Fitting a nanobody to a DUF3253 domain

A site that mixes oily and charged side chains poses a chemical problem: a binder must cover the hydrocarbon while leaving each charge access to water or a partner. The target here, a DUF3253 domain-containing protein from Rhodobacterales, presented such a site, largely helical, with leucines lying among acidic and basic residues. Nothing was measured at the bench, and every structure and outcome below was a computed prediction.

Target sequence: MGTIAHPTDEAIATLMLDLALRRGRGKTFCPSEVARGLAADWRPLMPRVRAVAAVHPDIEAVQKGVPVDPQAARGPIRLRLRERGRMADPAGRVL

Starting nanobody, 113 residues: DVQLVESGGGLVQPGGSLRLSCAASESLSNIRVVAWYRQGPGEQRELVAVITIDLKTFYADSVKGRFTISRDNAKNMVYLLMSNLRPEDTAVYYCNRFADRPWGQGTQVTVSS

A model of the two together, with the target as the first chain:
């Protein structure tokens, strides 16, 4: 499925990152903003949005500022740009 | 704040073509994702096409194969080329950042014999 009515995971991930970058580092947004931007009937997209957030390399989900698994968490979550360390591990391997 | 202004709408016969333009008030290179939406009579607004700064595109099923979105960052323009138009494409068309508000005035496209 490579259409907007049935968006691909790639489309969702791309648009999610756009919203995170516009919001700014350190700030959160509601995952429903992605779904609402994709469709008027947005609620059915929410499980897909959470699934994409769960594996997105640049996005993390939080509840009350604490990182959570967006697919396992109960209740409302927020999304933000992931804070990542830039240091190589102590063994000197770079990934 | 960057504004996006739509133009190019008009009356066209079924099967015809029309190109809509979306002019950015400032550098389009500061806008990662631009979308075209439309709202027909008595309908909710729907997403039609999306283009990213990396030129990746996504289309609604109803327009895929008939519409082409493009962007020219040097001219600060986004375009929607509509081909093989049908009466159900009749709508006000809006250009905006993905999921952004407020919407502009839009440009009316009417497909009628």
């Amino acid at each position: 499925m490579g259409t907007i009515a049935h968006p691909t995971d790639e489309a969702i991930a791309t648009l999610m990152l756009d919203l995170a970058l516009r919001r700014g580092r350190g700030k959160t947004f509601c995952p429903s903003e992605v779904a609402r931007g994709l469709a008027a009937d947005w609620r059915p997209l929410m499980p897909r949005v959470r699934a994409v957030a769960a594996v997105h390399p640049d996005i993390e989900a939080v509840q009350k500022g604490v990182p959570v698994d967006p697919q396992a968490a109960r209740g409302p979550i927020r999304l933000r740009l992931r804070e990542r360390g830039r240091m190589a591990d102590p063994a000197g391997r770079v990934l | 704040d960057v504004q996006l202004v739509e133009s190019g709408g008009g009356l066209v016969q079924p099967g015809g073509s029309l190109r809509l333009s979306c002019a950015a008030s400032e550098s389009l290179s500061n806008i990662r994702v631009v979308a075209w939406y439309r709202q027909g009579p008595g309908e909710q607004r729907e997403l039609v096409a999306v283009i990213t700064i990396d030129l990746k595109t996504f289309y609604a099923d109803s327009v895929k194969g008939r519409f082409t979105i493009s962007r020219d960052n040097a001219k600060n323009m986004v375009y929607l080329l509509m081909s093989n138009l049908r009466p159900e494409d009749t709508a006000v068309y809006y250009c905006n950042r993905f999921a952004d508000r407020p919407w502009g005035q839009g440009t009316q496209v009417t497909v009628s014999s």

Residues are numbered sequentially along each chain, without an antibody numbering scheme. Each round edited the incumbent, the best design so far, and was judged against it.

Round 1 tried R32K in the binder's CDR1, where Arg32 lay against the target's Leu21. The predicted affinity was severely compromised. The variant had no reliable docked arrangement, so its contacts could not be read. Lysine kept the charge, suggesting that arginine's reach or flat guanidinium group mattered.

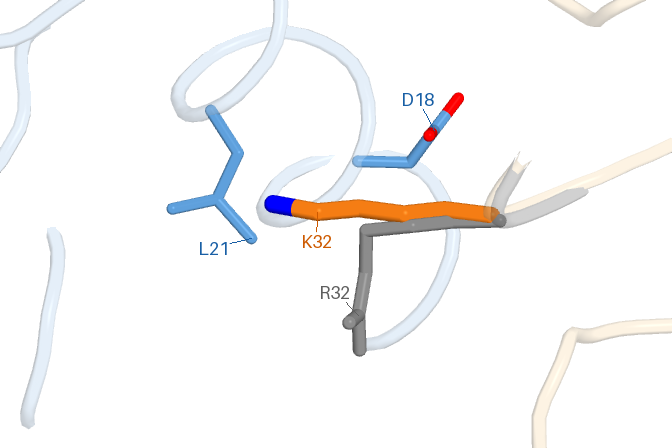
R32K near the target's Asp18 and Leu21, with the old side chain gray, the new one orange and target residues blue. These views use one predicted model apiece and draw its polar contacts as dashes; some don't hold up in repeat predictions, and the text doesn't count them.

Round 2 made D100Y in CDR3, where Asp100 only grazed the target's Arg22. The edit rendered the binder far less potent in the prediction, and no convincing complex emerged. A small acid beside an arginine may have helped electrostatically even with little contact, a role that bulky, neutral tyrosine could not fill.

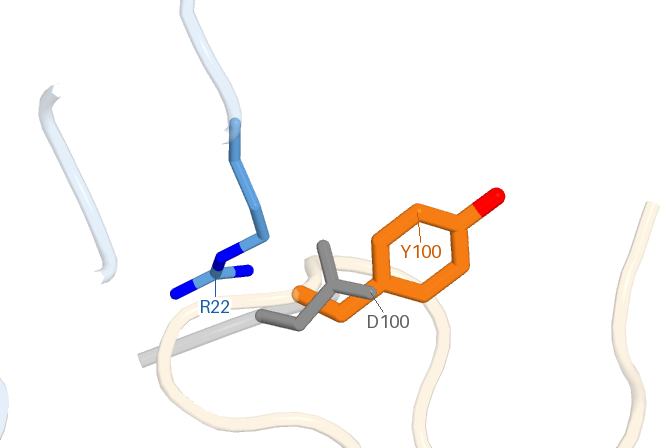
D100Y beside the target's Arg22.

Round 3 combined F98D+D100Q in CDR3. Binder Phe98 nestled against the target's Leu15, Leu19, Gly37 and Leu38, and its backbone hydrogen-bonded to Arg22, the residue that Asp100 brushed. I'd call the pair a heavy loser for predicted binding. The placement became uncertain. Burying a carboxylate among leucines is usually costly, but losing the charge at position 100 could also have contributed.

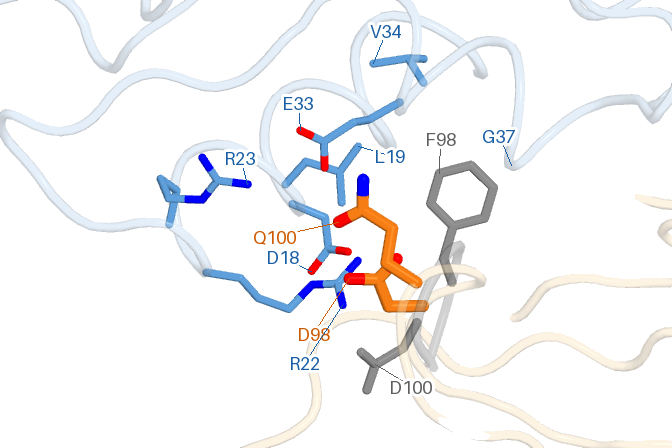
F98D+D100Q, with target residues including Leu19, Arg22 and Gly37.

Round 4 paired F58I+F98L, replacing a CDR2 ring that rested on the target's Ile4 and Ala11 and the CDR3 ring among its leucines. Engineered into the incumbent, these edits greatly loosened modelled binding and left no trustworthy pose. Both replacements were hydrophobic, so oiliness alone seemed insufficient at one or both positions.

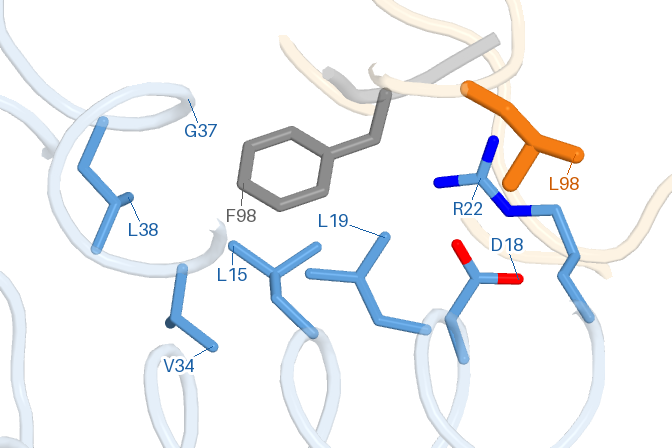
F98L among the target's Leu15, Leu19 and Leu38.

Round 5 tested N30S in CDR1, where Asn30 had no persistent contact with the target. My guess from the prediction was that it strengthened binding, and the variant became the incumbent. Ser30 made no persistent contact either, leaving the gain unexplained, although a change in the loop's preferred shape was possible.

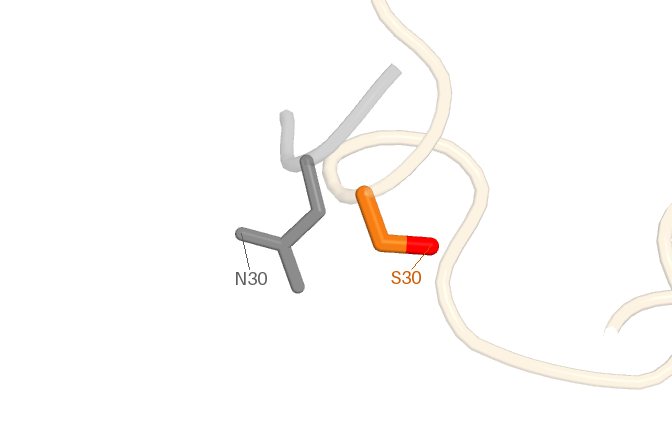
N30S, with no target residue near enough to draw.

Round 6 introduced F98T into the Ser30 incumbent, removing the ring that met the target's Leu15, Leu19, Gly37 and Leu38. The computed affinity fell steeply, and the binder found no dependable seat. Short, partly polar threonine probably could not span that hydrophobic patch.

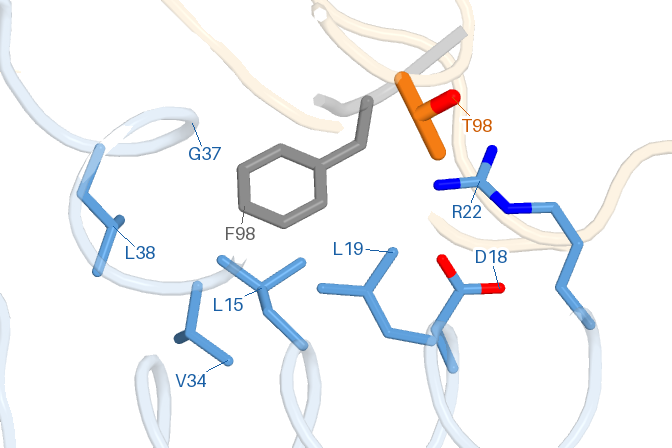
F98T facing the target's Leu15, Leu19, Gly37 and Leu38.

Round 7 tried R97Y in CDR3. Binder Arg97 leaned on the target's Arg22, bringing two positive charges together. The edit rendered the binder much less potent, as modelled, with no credible docking. Any relief from repulsion was apparently outweighed. Arginines can stack despite their charge, and Arg97 may also have supported its own loop.

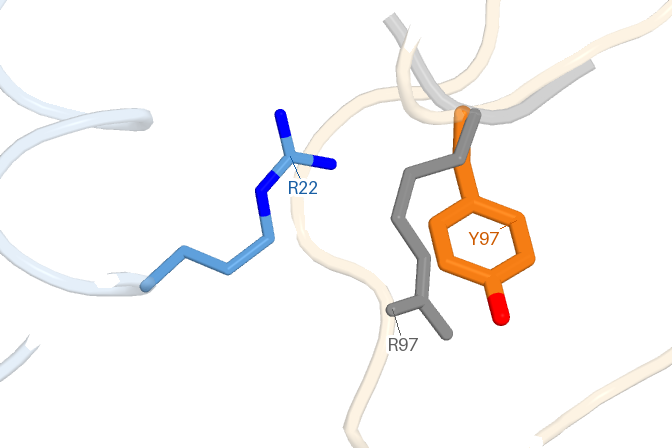
R97Y next to the target's Arg22.

Round 8 returned to R32K, now alongside Ser30, with binder Arg32 still touching the target's Leu21. I'd call it a big loser for predicted binding. Once more the complex could not be placed with confidence, reinforcing the inference that position 32 needed more than a positive charge.

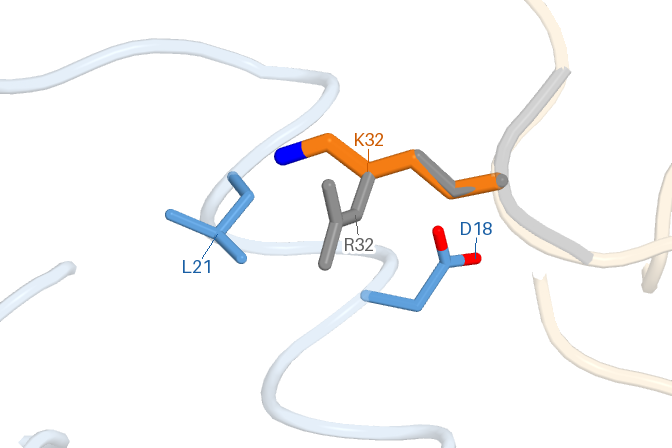
R32K near the target's Asp18 and Leu21.

Round 9 joined Y59F in CDR2 to R101E in CDR3, at positions that had no lasting target contact. Engineered into the incumbent, Y59F+R101E tightened predicted binding, and both edits were carried forward with Ser30. Binder Phe59 now grazed the target's Ile4, framework Ala60 settled against that same residue, and the close approach of like charges between binder Arg97 and target Arg22 disappeared. Glu101 itself made no lasting contact. Shedding a hydroxyl may have suited the oily Ile4, and a less positive CDR3 may have suited Arg22, but neither edit was tested alone.

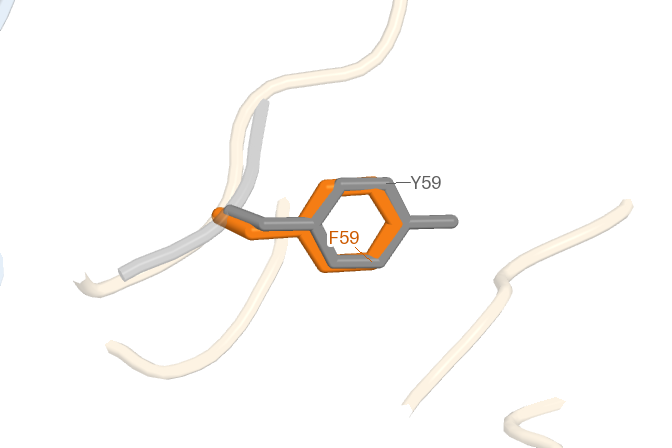
Y59F, with no target residue near enough to draw.

Round 10 made F98M on this new incumbent, in which Phe98 still covered the target's Leu15, Leu19, Gly37 and Leu38 and bonded to Arg22. My reading of the prediction was that binding weakened sharply. Met98 reached only Leu15 and Leu38, and the backbone hydrogen bond was gone. Binder Leu47 and Ala60 both left the target's Ile4, while Arg97 again crowded the charge of Arg22. A flexible chain seemed unable to brace the interface as the ring had.

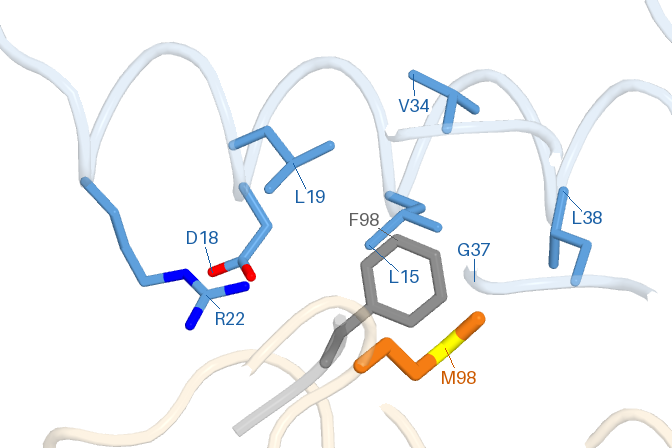
F98M amid the target's Leu15, Leu19, Arg22 and Leu38.

Round 11 combined R32M+V33I in CDR1, where Arg32 touched the target's Leu21 and Val33 its Asp18. The expected affinity was badly compromised. Met32 lay against Asp18 instead of Leu21, and Ile33 met Thr14, Leu15 and Asp18. Broader contact therefore did not guarantee a better design. Losing the arginine, crowding the helix with isoleucine, or both could have been responsible.

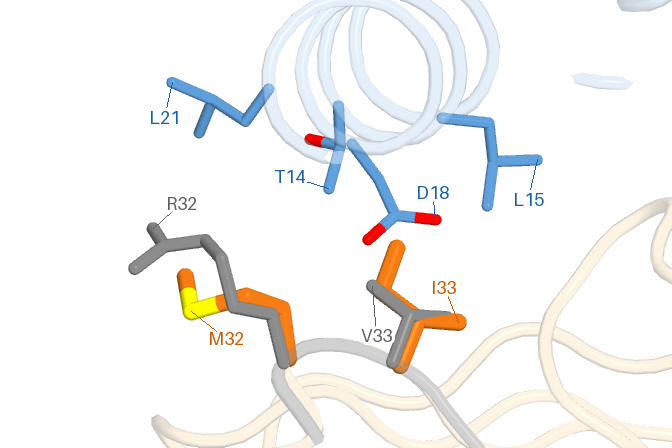
R32M+V33I along the target's Thr14, Leu15, Asp18 and Leu21.

Round 12 tested R32K+A99E. Binder Arg32 rested on the target's Leu21, while Ala99 in CDR3 lightly touched Leu19, Glu33 and Gly37. The pair rendered the binder far less potent by prediction. Lys32 kept the Leu21 contact and Glu99 pressed on Gly37, but binder Phe98 lost Leu19 and Leu38. A larger, acidic residue near the target's Glu33 may have disturbed the neighbouring ring, though R32K had already fared poorly alone in earlier designs.

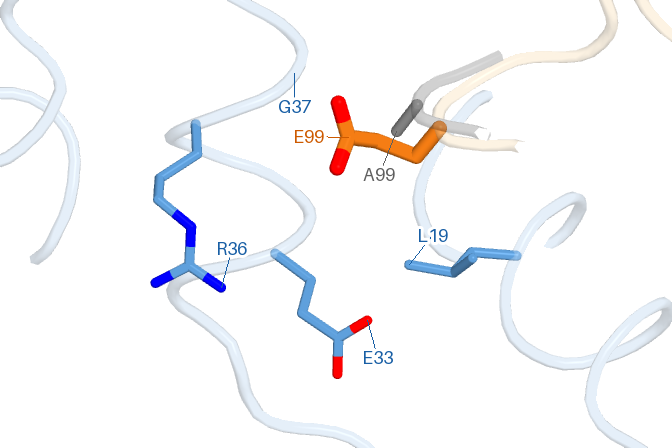
A99E near the target's Leu19, Glu33, Arg36 and Gly37.

Round 13 tried F58P in CDR2, where Phe58 now lay across the target's Glu10, Ala11 and Thr14. I'd call it a major loser for computed binding. Pro58 touched the same residues, but the binder shifted. Its Val50 gained contact with the target's Leu15, while its Leu47 lost Ile4 and Leu38, its Lys56 lost a salt bridge to Glu10, and its Arg97 neared the charge of Arg22. Proline's small ring and constrained backbone probably changed how the whole face sat.

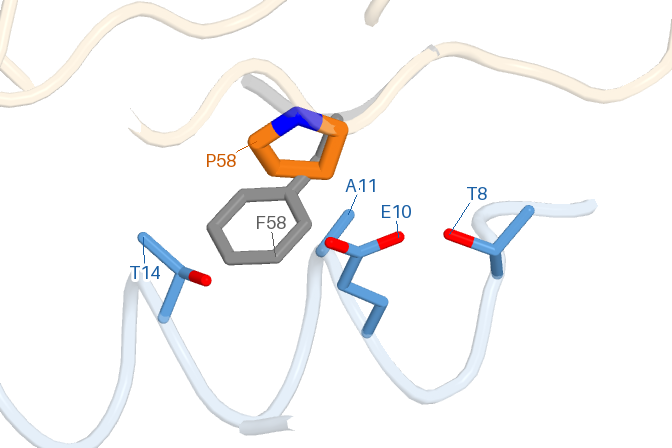
F58P against the target's Glu10, Ala11 and Thr14.

Round 14 paired S30N+F98L, restoring asparagine at a position without regular target contact and replacing the ring that spanned the target's leucines and Gly37. Engineered into the incumbent, the pair loosened modelled binding drastically. Asn30 stayed clear of the target. Leu98 kept the backbone bond to Arg22 but packed only against Leu15, and the like-charge approach between binder Arg97 and target Arg22 returned. Poorer coverage was a plausible cause, although an earlier beneficial edit had also been undone.

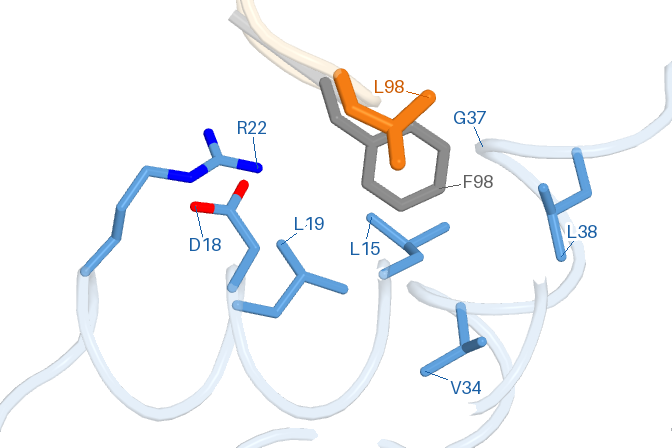
F98L beside the target's Leu15, Leu19, Arg22 and Leu38.

Round 15 made F59V in CDR2, where Phe59 just reached the target's Ile4. My guess from the model was that it plainly weakened binding. Val59 had no stable target contact, and neighbouring binder Phe58 lost its contact with Glu10. The larger side chain may have helped position this stretch of the binder.

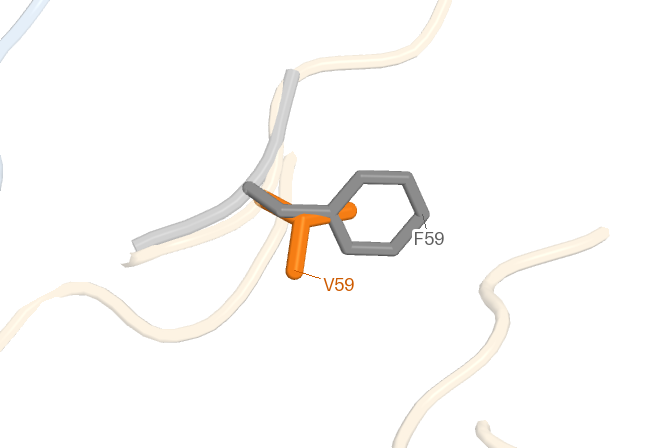
F59V, with no target residue near enough to draw.

Round 16 tested V33Y in CDR1, where Val33 sat against the target's Asp18. The predicted affinity dropped a long way, and no reliable arrangement remained. Tyrosine was probably too large for the space beside the helix, a reading compatible with the earlier isoleucine variant.

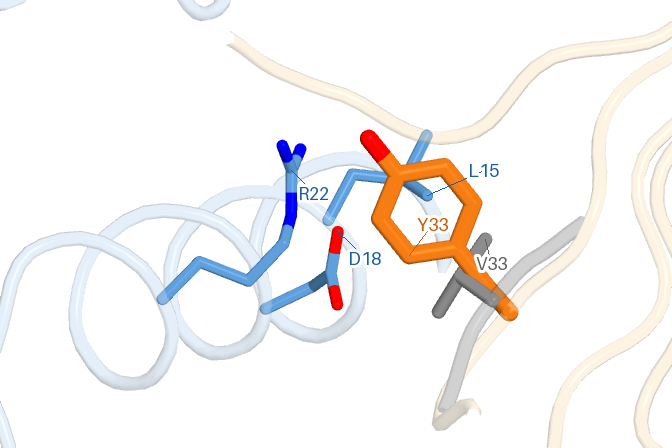
V33Y near the target's Leu15, Asp18 and Arg22.

Round 17 applied F98L alone, keeping Ser30 while replacing the ring that contacted the target's Leu15, Leu19, Gly37 and Leu38. The edit rendered the binder far less potent in the calculation. Leu98 retained only Leu15 and the backbone bond to Arg22, and the binder moved. Its Ala99 gained Leu15, but its Leu47 and Ala60 lost Ile4 and its Arg97 no longer packed on Arg22. Leucine alone was thus enough to cause a large loss, probably because it lacked the ring's breadth.

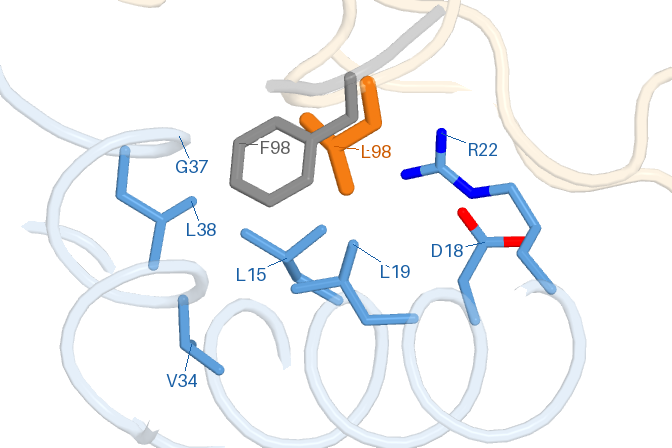
F98L with the target's Leu15, Leu19, Gly37 and Leu38.

Round 18 introduced F98K, again replacing the binder's ring among the target's leucines. I'd call it a severe loser for predicted binding. No believable complex was found. Lysine presumably covered the patch poorly while bringing a positive charge near the leucines and Arg22.

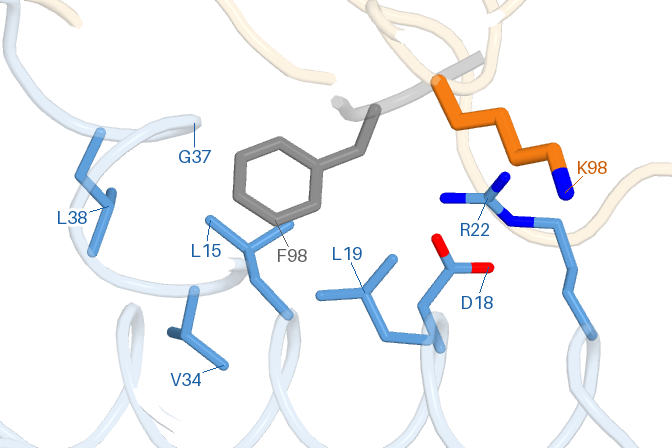
F98K among the target's Leu15, Leu19, Arg22 and Leu38.

The best design overall was the incumbent from round 9, carrying N30S+Y59F+R101E. It was predicted to bind far better than the starting nanobody, with a confidently modelled interface.

Final sequence: DVQLVESGGGLVQPGGSLRLSCAASESLSSIRVVAWYRQGPGEQRELVAVITIDLKTFFADSVKGRFTISRDNAKNMVYLLMSNLRPEDTAVYYCNRFADEPWGQGTQVTVSS

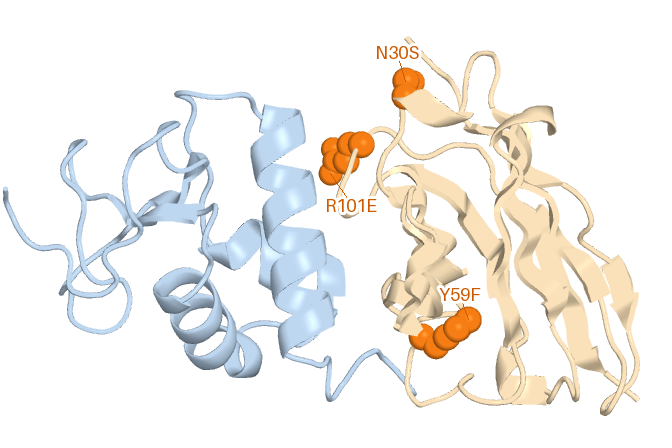
The final complex, with the target pale blue, the binder pale orange and side chains that differ from the start shown as orange spheres.

For this target, the predictions favored above all phenylalanine at binder position 98, covering the target's Leu15, Leu19, Gly37 and Leu38, with a backbone hydrogen bond to Arg22. Around it they favored the binder's Arg32 on Leu21, compact Val33 on Asp18 and broad Phe58 across Glu10, Ala11 and Thr14. The target's Arg22 was best served by packing from Arg97 and an acid at position 100, where aspartate formed a salt bridge in the final model.

Other binder contacts were present but never tested by editing. Lys56 paired with the target's Glu10, Leu47 packed against Ile4 and Leu38, Ala60 against Ile4, and Gln44 against Ala40, while Tyr37 hydrogen-bonded to the backbone of Gly37. Binder Glu46, Asp61 and Ser62 engaged the target's N-terminal Gly2, Thr3 and His6.

The predictions disfavored aliphatic, polar or charged replacements for the binder's Phe98, even a conservative swap of Arg32, tyrosine at 33, 97 or 100, proline at 58 and valine at 59. They favored keeping the central contacts intact and tuning their margins, with Ser30 and the combination of Phe59 and Glu101.